A loop leucine, with an aspartate on one side and a glycine on the other, lies at the heart of this site on a YybH family protein from Acetobacteraceae. The binder is an antibody Fv, numbered sequentially along each chain. All structures and effects described here come from computation, not from experiment.

Target: MTLPIPEAGAATRAEILDWLDRFAACVRDVDFRSAYPFWHDDIVIFGTFQELVRSRQAWTDTQWSNVWPRTKEFTFDLGNTEVLASPDGAMAIAITPWTSIGWHPDGREFDRPGRATIVLQKQPDGRWLGVHSHMSLGRGVPQDSHGARPIKAR

Starting design: VH: EVKLVESGGGLVQPGGSLKLSCATSGFTFSLRGMYWVRQNSEKRLEWVAFIRHDGDKKFYADIVKGRFTISRDNAKNTLYLQMSRLKSEDTAMYYCTRDSIAGSSTTGSRSYIKDWGQGTLVTVSA VL: DIQMTQTTSSLSASLGDRVTISCRASQDVGIYLNWYQQKPDGTVKLLIFYAKNLQSGVPSRFSGSGSGTDYSLTISNLEQEDIATYFCQQSNGLPLTFGGGTKLEIL

A model of the two together, with the target as the first chain:
Amino acid sequence: MTLPIPEAGAATRAEILDWLDRFAACVRDVDFRSAYPFWHDDIVIFGTFQELVRSRQAWTDTQWSNVWPRTKEFTFDLGNTEVLASPDGAMAIAITPWTSIGWHPDGREFDRPGRATIVLQKQPDGRWLGVHSHMSLGRGVPQDSHGARPIKAR
Amino acid sequence: EVKLVESGGGLVQPGGSLKLSCATSGFTFSLRGMYWVRQNSEKRLEWVAFIRHDGDKKFYADIVKGRFTISRDNAKNTLYLQMSRLKSEDTAMYYCTRDSIAGSSTTGSRSYIKDWGQGTLVTVSA
Amino acid sequence: DIQMTQTTSSLSASLGDRVTISCRASQDVGIYLNWYQQKPDGTVKLLIFYAKNLQSGVPSRFSGSGSGTDYSLTISNLEQEDIATYFCQQSNGLPLTFGGGTKLEIL
Repeated sequence: MTLPIPEAGAATRAEILDWLDRFAACVRDVDFRSAYPFWHDDIVIFGTFQELVRSRQAWTDTQWSNVWPRTKEFTFDLGNTEVLASPDGAMAIAITPWTSIGWHPDGREFDRPGRATIVLQKQPDGRWLGVHSHMSLGRGVPQDSHGARPIKAR
Repeated sequence: EVKLVESGGGLVQPGGSLKLSCATSGFTFSLRGMYWVRQNSEKRLEWVAFIRHDGDKKFYADIVKGRFTISRDNAKNTLYLQMSRLKSEDTAMYYCTRDSIAGSSTTGSRSYIKDWGQGTLVTVSA
Repeated sequence: DIQMTQTTSSLSASLGDRVTISCRASQDVGIYLNWYQQKPDGTVKLLIFYAKNLQSGVPSRFSGSGSGTDYSLTISNLEQEDIATYFCQQSNGLPLTFGGGTKLEIL
């Protein structure tokens, strides 16, 4: 007998969608300082740019710095996001498409969709922290983007 | 720059037919769901139809079901609205609009309209 | 169908004022509430998506708030270019529905 997919209940799903929406706003603002507390210090990550990255600081220095200022309009596809949860509600997984806009070297815009798997852990105080992220670009999307938006806050 | 340019509007008698076109550029058309939205003489906005990025799902407002057909040609980056059995209440400015979500929207709900065209006027009058 | 109500059909305000435009849904639409601006020449653009997120290129004097059934668009420090009609729109479900609009004029 195969257990069913452990879809999150309505309350947990709502919390995770809110988390995604609030994090995406930080990405759009290129606001590293506001984005930091979304994630665990010791996070382990696959981004679109680097191999396995360990620590939040290293992820910021490599992925965020090379991607967020060079793109715009990052948005999770919340209507098509699947949320899984552990039976005790302490862990959740968001499986979510996303979109953004990139720039060619000549300044022409292009669609830059992708997808993410984000693992979250509920803290004793009730906050959700991301503990793993795996992101990839959609098929045929250019790896490089050539924007230069300022980083709002470190 | 995203461009959505509607055409094909005009004056038509009740019971007549019209086909609207929307030429698009500046984005990957085949990854985007599209809508038609209309605005009547009282300035009320009304969603008309949605078509998924691949053309496999289409949804219509009840008032146009069976009379209007949304379609797309991804090779030509063009959206269409075939209107038949037109009524006076179909008189409106028809806007071609682009869904916000690339590659994944299934029904056009839980989303938002990212871009609007300039509109094409359809007048249904005897 | 979800009905969207903008009780105020028109507003007048002075340059530099703070204006709030209200929108009410007939049922809970969650974050799936969007705001559009239609200029007098008929051009329409997105201002706010998912209740509170500012679209790229929209001035920071615009903001959105609300949840459940009650939503607001706030414009601080009104400028001449803000003369327009403002529409809320729910996308929680089909059919997508719009409020009746609030026309803003600057004295």

Binder residues carry the label VH or VL, and unlabelled residues belong to the target. At the start, VL Y50 rests against the leucine, L78, while CDR-H3 lies along the loop at E73, T75, D77 and G79. CDR-L2 also reaches D21 and R28 on a helix, and CDR-H1 meets D111 on a strand. Each round is compared with the baseline, the best design so far.

## Round 1: VH 107 and VL 53

Substituting T to S at VH position 107 and N to F at VL position 53 is predicted to be strongly detrimental to binding. VH T107 has no stable contact, but VL N53 hydrogen-bonds to D21 and R28, which a phenyl ring cannot do. That loss is the likelier cause, although the substitutions are not separated and the variant cannot be placed reliably.

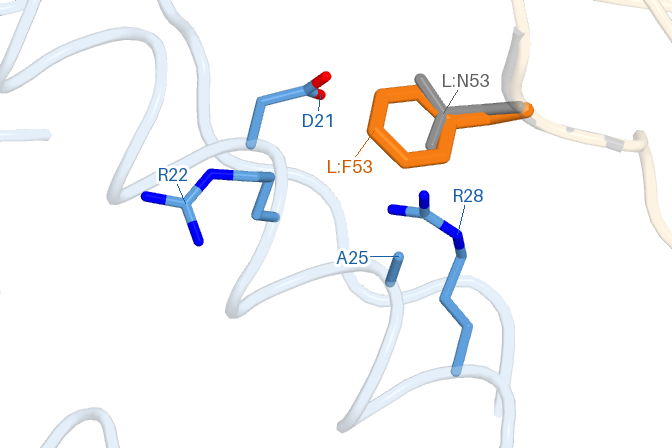
N to F at VL position 53, overlaid on the earlier pose near D21 and R28, with the old side chain gray, the new one orange and target residues blue. The close-ups each come from a single predicted structure, whose polar contacts are dashed; the text follows the consensus of the predictions, so the two can differ.

## Round 2: VH 32

Once R to N is made at VH position 32, the binder is expected to grip far more loosely. The arginine forms a salt bridge with D111 that the short, neutral asparagine cannot supply. This may matter in the present baseline, but no dependable complex emerges to confirm the cause.

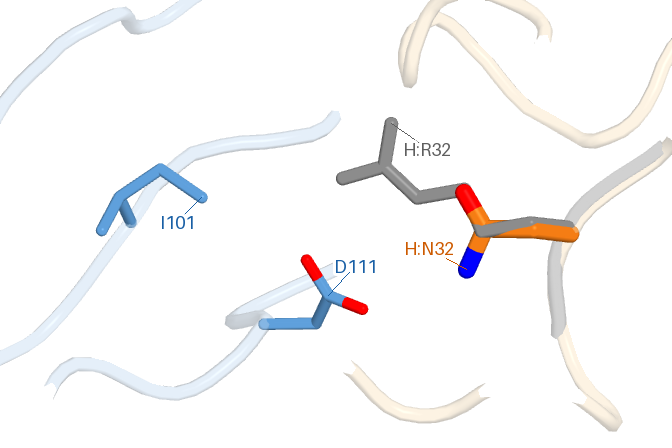
R to N at VH position 32, overlaid on the earlier pose beside I101 and D111.

## Round 3: VH 110

R to K at VH position 110 leaves the predicted hold tighter, and this variant becomes the baseline. Lysine keeps the positive charge and lies against G79 as arginine does. Elsewhere, VL I31 meets L78 and VL K52 gains a salt bridge with D18, while VH Y112 loses its hydrogen bond to T75. The slimmer side chain may let neighbouring loops settle differently.

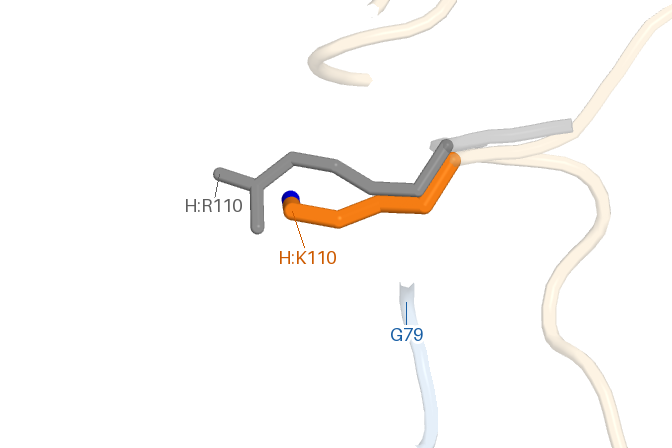
R to K at VH position 110, next to G79.

## Round 4: VH 28 and 102

T to Y at VH position 28 with A to Y at VH position 102 is computed to harm binding severely. Both original residues are small and touch D111, VH T28 through hydrogen bonds and VH A102 through packing. The tyrosines may crowd this spot, but the variant has no credible pose and neither can be blamed alone.

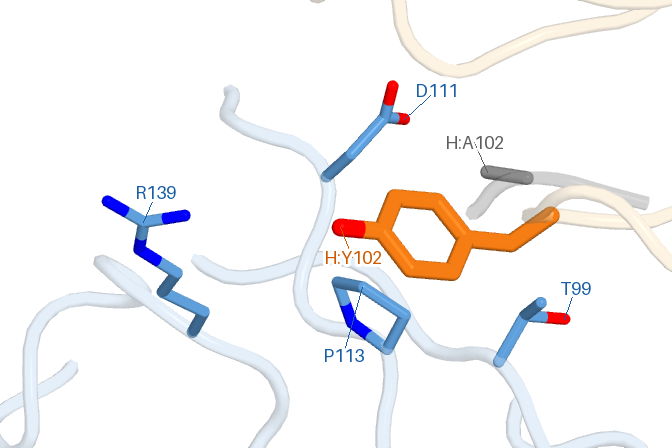
A to Y at VH position 102, with T99, D111 and P113.

## Round 5: VH 98, VL 50 and VL 53

With R to K at VH position 98, Y to I at VL position 50 and N to F at VL position 53, the modelled grip is much weaker. In the baseline, VH R98 grazes D111, VL Y50 covers L78, and VL N53 bonds to D21 and R28. The variant's placement is uncertain. As in round 1, phenylalanine removes a polar partner of the helix, a plausible but unisolated cause.

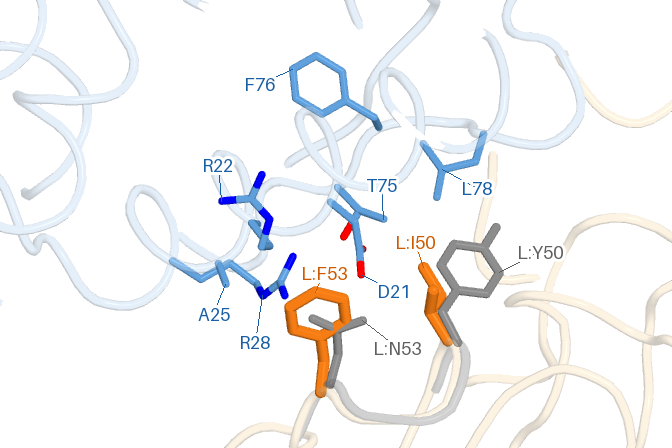
Y to I at VL position 50 and N to F at VL position 53, overlaid on the earlier pose near D21, R28 and L78.

## Round 6: VH 32 and 99

R to Y at VH position 32 and D to G at VH position 99 leave the predicted hold far looser, with no well-defined complex. Tyrosine cannot reproduce the arginine's salt bridge to D111. VH D99 has no lasting target contact, but glycine could make CDR-H3 more flexible, so either substitution may contribute.

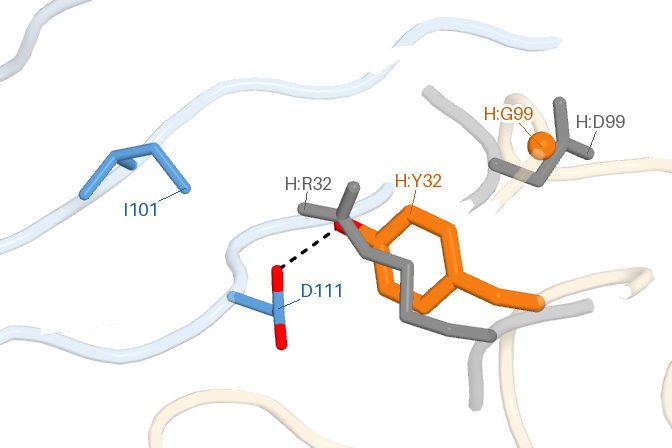
R to Y at VH position 32 and D to G at VH position 99, with I101 and D111.

## Round 7: VH 28 and VL 32

T to D at VH position 28 together with Y to T at VL position 32 is predicted to be very damaging to binding. The first puts a negative charge where threonine hydrogen-bonds to the acidic D111. The second removes a ring that brushes L17, L78 and G79. Repulsion and lost cover are both possible explanations, and no reliable pose distinguishes them.

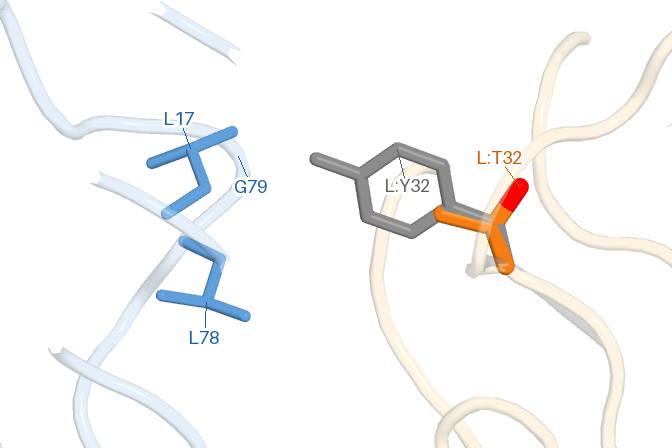
Y to T at VL position 32, overlaid on the earlier pose near L17, L78 and G79.

## Round 8: VL 32 and 50

After Y to F at VL position 32 and Y to R at VL position 50, the binder is expected to grip more tightly, and both substitutions enter the baseline. VL F32 packs against L78, which the tyrosine only skims, and its nonpolar ring suits leucine. VL R50 keeps contact with L78 and adds a salt bridge to D21 and hydrogen bonds to T75 and the F76 backbone. These gains apparently outweigh the loss of the VL K52 bridge to D21, the VL I31 contact with L78 and a VH T28 hydrogen bond to D111. Neither substitution can be credited alone.

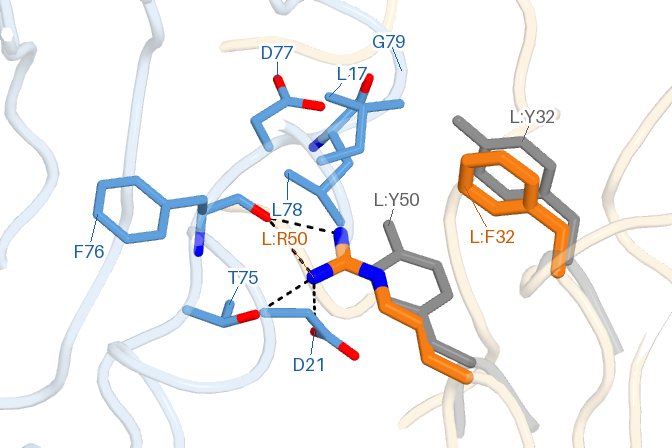
Y to F at VL position 32 and Y to R at VL position 50, with D21, T75, F76 and L78.

## Round 9: VH 101, VL 50 and VL 92

I to F at VH position 101, R to Y at VL position 50 and N to Y at VL position 92 leave the computed hold tighter, and all three are carried forward. Where isoleucine meets only D77, the broad ring of VH F101 spreads over T75, F76, D77 and T99. The restored VL Y50 gives up the arginine's polar bonds but still covers L78, and VL position 92 makes no persistent contact before or after.

VH Y112 also settles against T75, and VL I31 against D21 and L78, while VH T28 stops packing against D111 and VL K52 loses its bridge to D18. Wider packing probably drives the gain, though this round does not isolate its source.

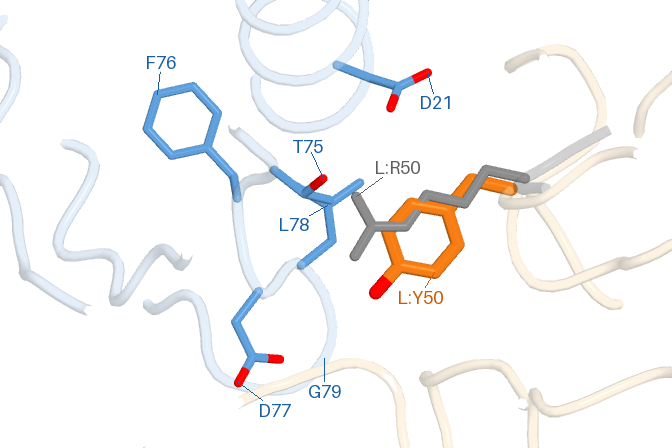
R to Y at VL position 50, with D21, T75, F76 and L78.

## Round 10: VH 112, VL 32 and VL 50

Y to E at VH position 112, F to R at VL position 32 and Y to M at VL position 50 are together predicted to impair binding greatly. They strip aromatic rings from T75, L78 and G79, and two of the replacements are charged. Poorer packing along the loop is a reasonable inference, but the new contacts cannot be determined with confidence.

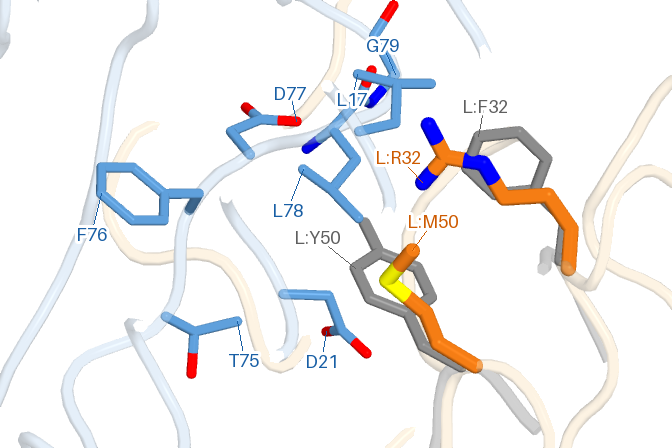
F to R at VL position 32 and Y to M at VL position 50, overlaid on the earlier pose near L78 and G79.

## Round 11: VH 101

Once F to G is made at VH position 101, the modelled grip is looser. Glycine retains only a faint contact with D77, leaving the patch across T75, F76 and T99 without the ring. VH A102 also slips off D111 and VH Y112 off T75. Regained bonds from VH T28 to D111 and VL K52 to D18 do not appear to compensate. This lone substitution supports a real contribution from the phenylalanine.

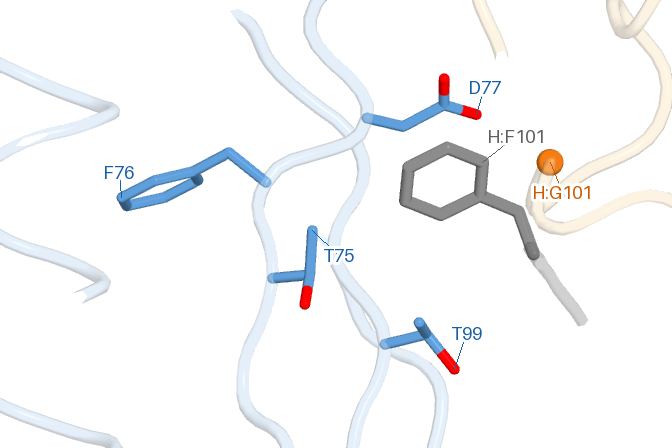
F to G at VH position 101, with T75, F76, D77 and T99.

## Round 12: VH 32

R to S at VH position 32 leaves the predicted hold about as it was, and the baseline is kept. Serine makes no steady contact, but VH R98 takes over the salt bridge to D111 and VH T28 adds a hydrogen bond there. VH R32 thus seems dispensable when neighbours step in. The contacts do not explain why rounds 2 and 6 differ so sharply, though both start from earlier baselines.

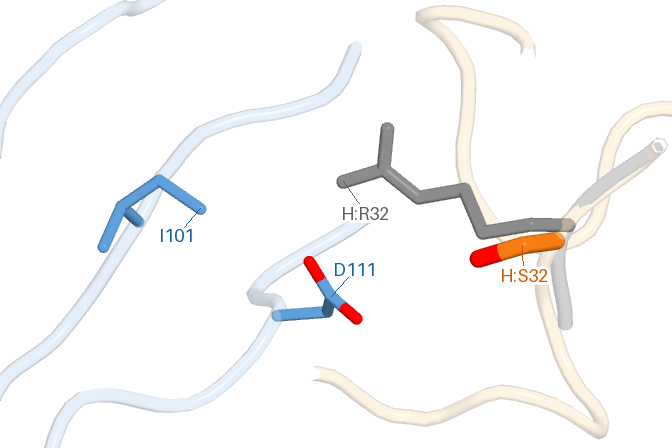
R to S at VH position 32, beside I101 and D111.

## Round 13: VH 101 and 106

F to N at VH position 101 with T to N at VH position 106 is expected to be highly detrimental to binding. The small, polar VH N101 scarcely reaches D77, and VH N106 loses the threonine's light touch on N80. The VH S104 hydrogen bond to D77 and the VH A102 contact with D111 disappear, although VL K52 bridges to D18. Losing the ring probably matters again, but the second substitution may add to the drop.

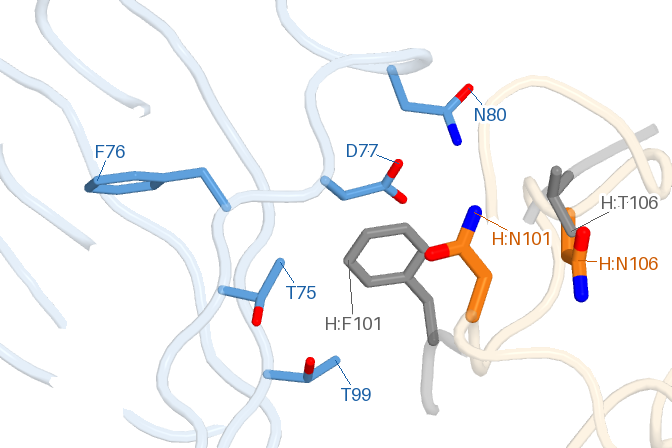
F to N at VH position 101 and T to N at VH position 106, with T75, F76, D77, N80 and T99.

## Round 14: VH 101 and 102

With F to A at VH position 101 and A to S at VH position 102, the binder is predicted to grip more loosely. VH A101 only grazes D77 and N80, while VH S102 trades packing against D111 for glancing contacts with D77 and P113. VH S104 loses its bond to D77. New hydrogen bonds join VH R32 to T99, VH K110 to the G79 backbone and VL Y50 to the L78 backbone, yet they seem unable to replace the lost packing.

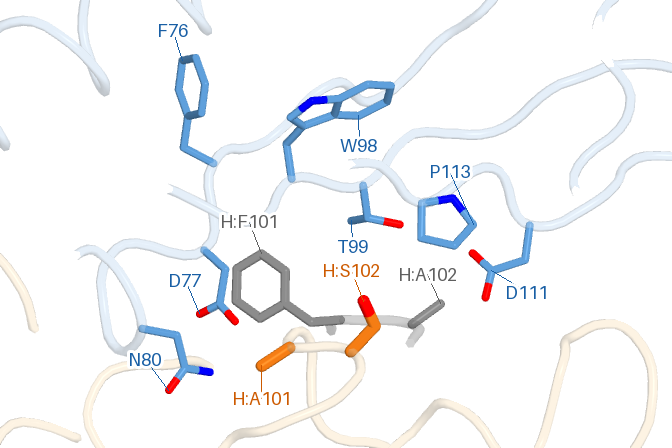
F to A at VH position 101 and A to S at VH position 102, with F76, D77, T99, D111 and P113.

## What the target wants

The best design comes from round 9 and is predicted, with a confidently modelled interface, to bind far better than the start. It carries I to F at VH position 101, R to K at VH position 110, Y to F at VL position 32 and N to Y at VL position 92.

Final design: VH: EVKLVESGGGLVQPGGSLKLSCATSGFTFSLRGMYWVRQNSEKRLEWVAFIRHDGDKKFYADIVKGRFTISRDNAKNTLYLQMSRLKSEDTAMYYCTRDSFAGSSTTGSKSYIKDWGQGTLVTVSA VL: DIQMTQTTSSLSASLGDRVTISCRASQDVGIFLNWYQQKPDGTVKLLIFYAKNLQSGVPSRFSGSGSGTDYSLTISNLEQEDIATYFCQQSYGLPLTFGGGTKLEIL

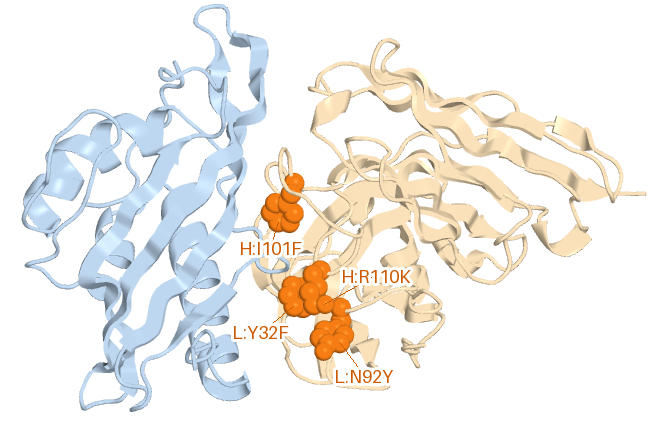
The whole final complex, with the target pale blue, the binder pale orange and side chains that differ from the start as orange spheres.

The predictions favor broad, largely aromatic packing along the loop from T75 to G79. The clearest case is VH F101, since every variant with a smaller residue in its place fares worse. VL I31, VL F32 and VL Y50 surround L78, with arginine also workable at VL position 50. VH Y112 covers T75, and lysine is preferred to arginine at VH position 110 beside G79.

Around this core, the favored design keeps polar partners: VL N53 for D21 and R28, VH S104 for D77, and VH K114 for E73. D111 appears to suit a nearby positive charge, from either VH R32 or VH R98, and small neighbours at VH positions 28 and 102.

The predictions discourage shrinking VH F101 and, in an early baseline, asparagine at VH position 32. Less certainly, because these changes occur only in combinations, they argue against bulky or acidic residues beside D111, phenylalanine at VL position 53, and removing the aromatic rings that cover T75 and L78.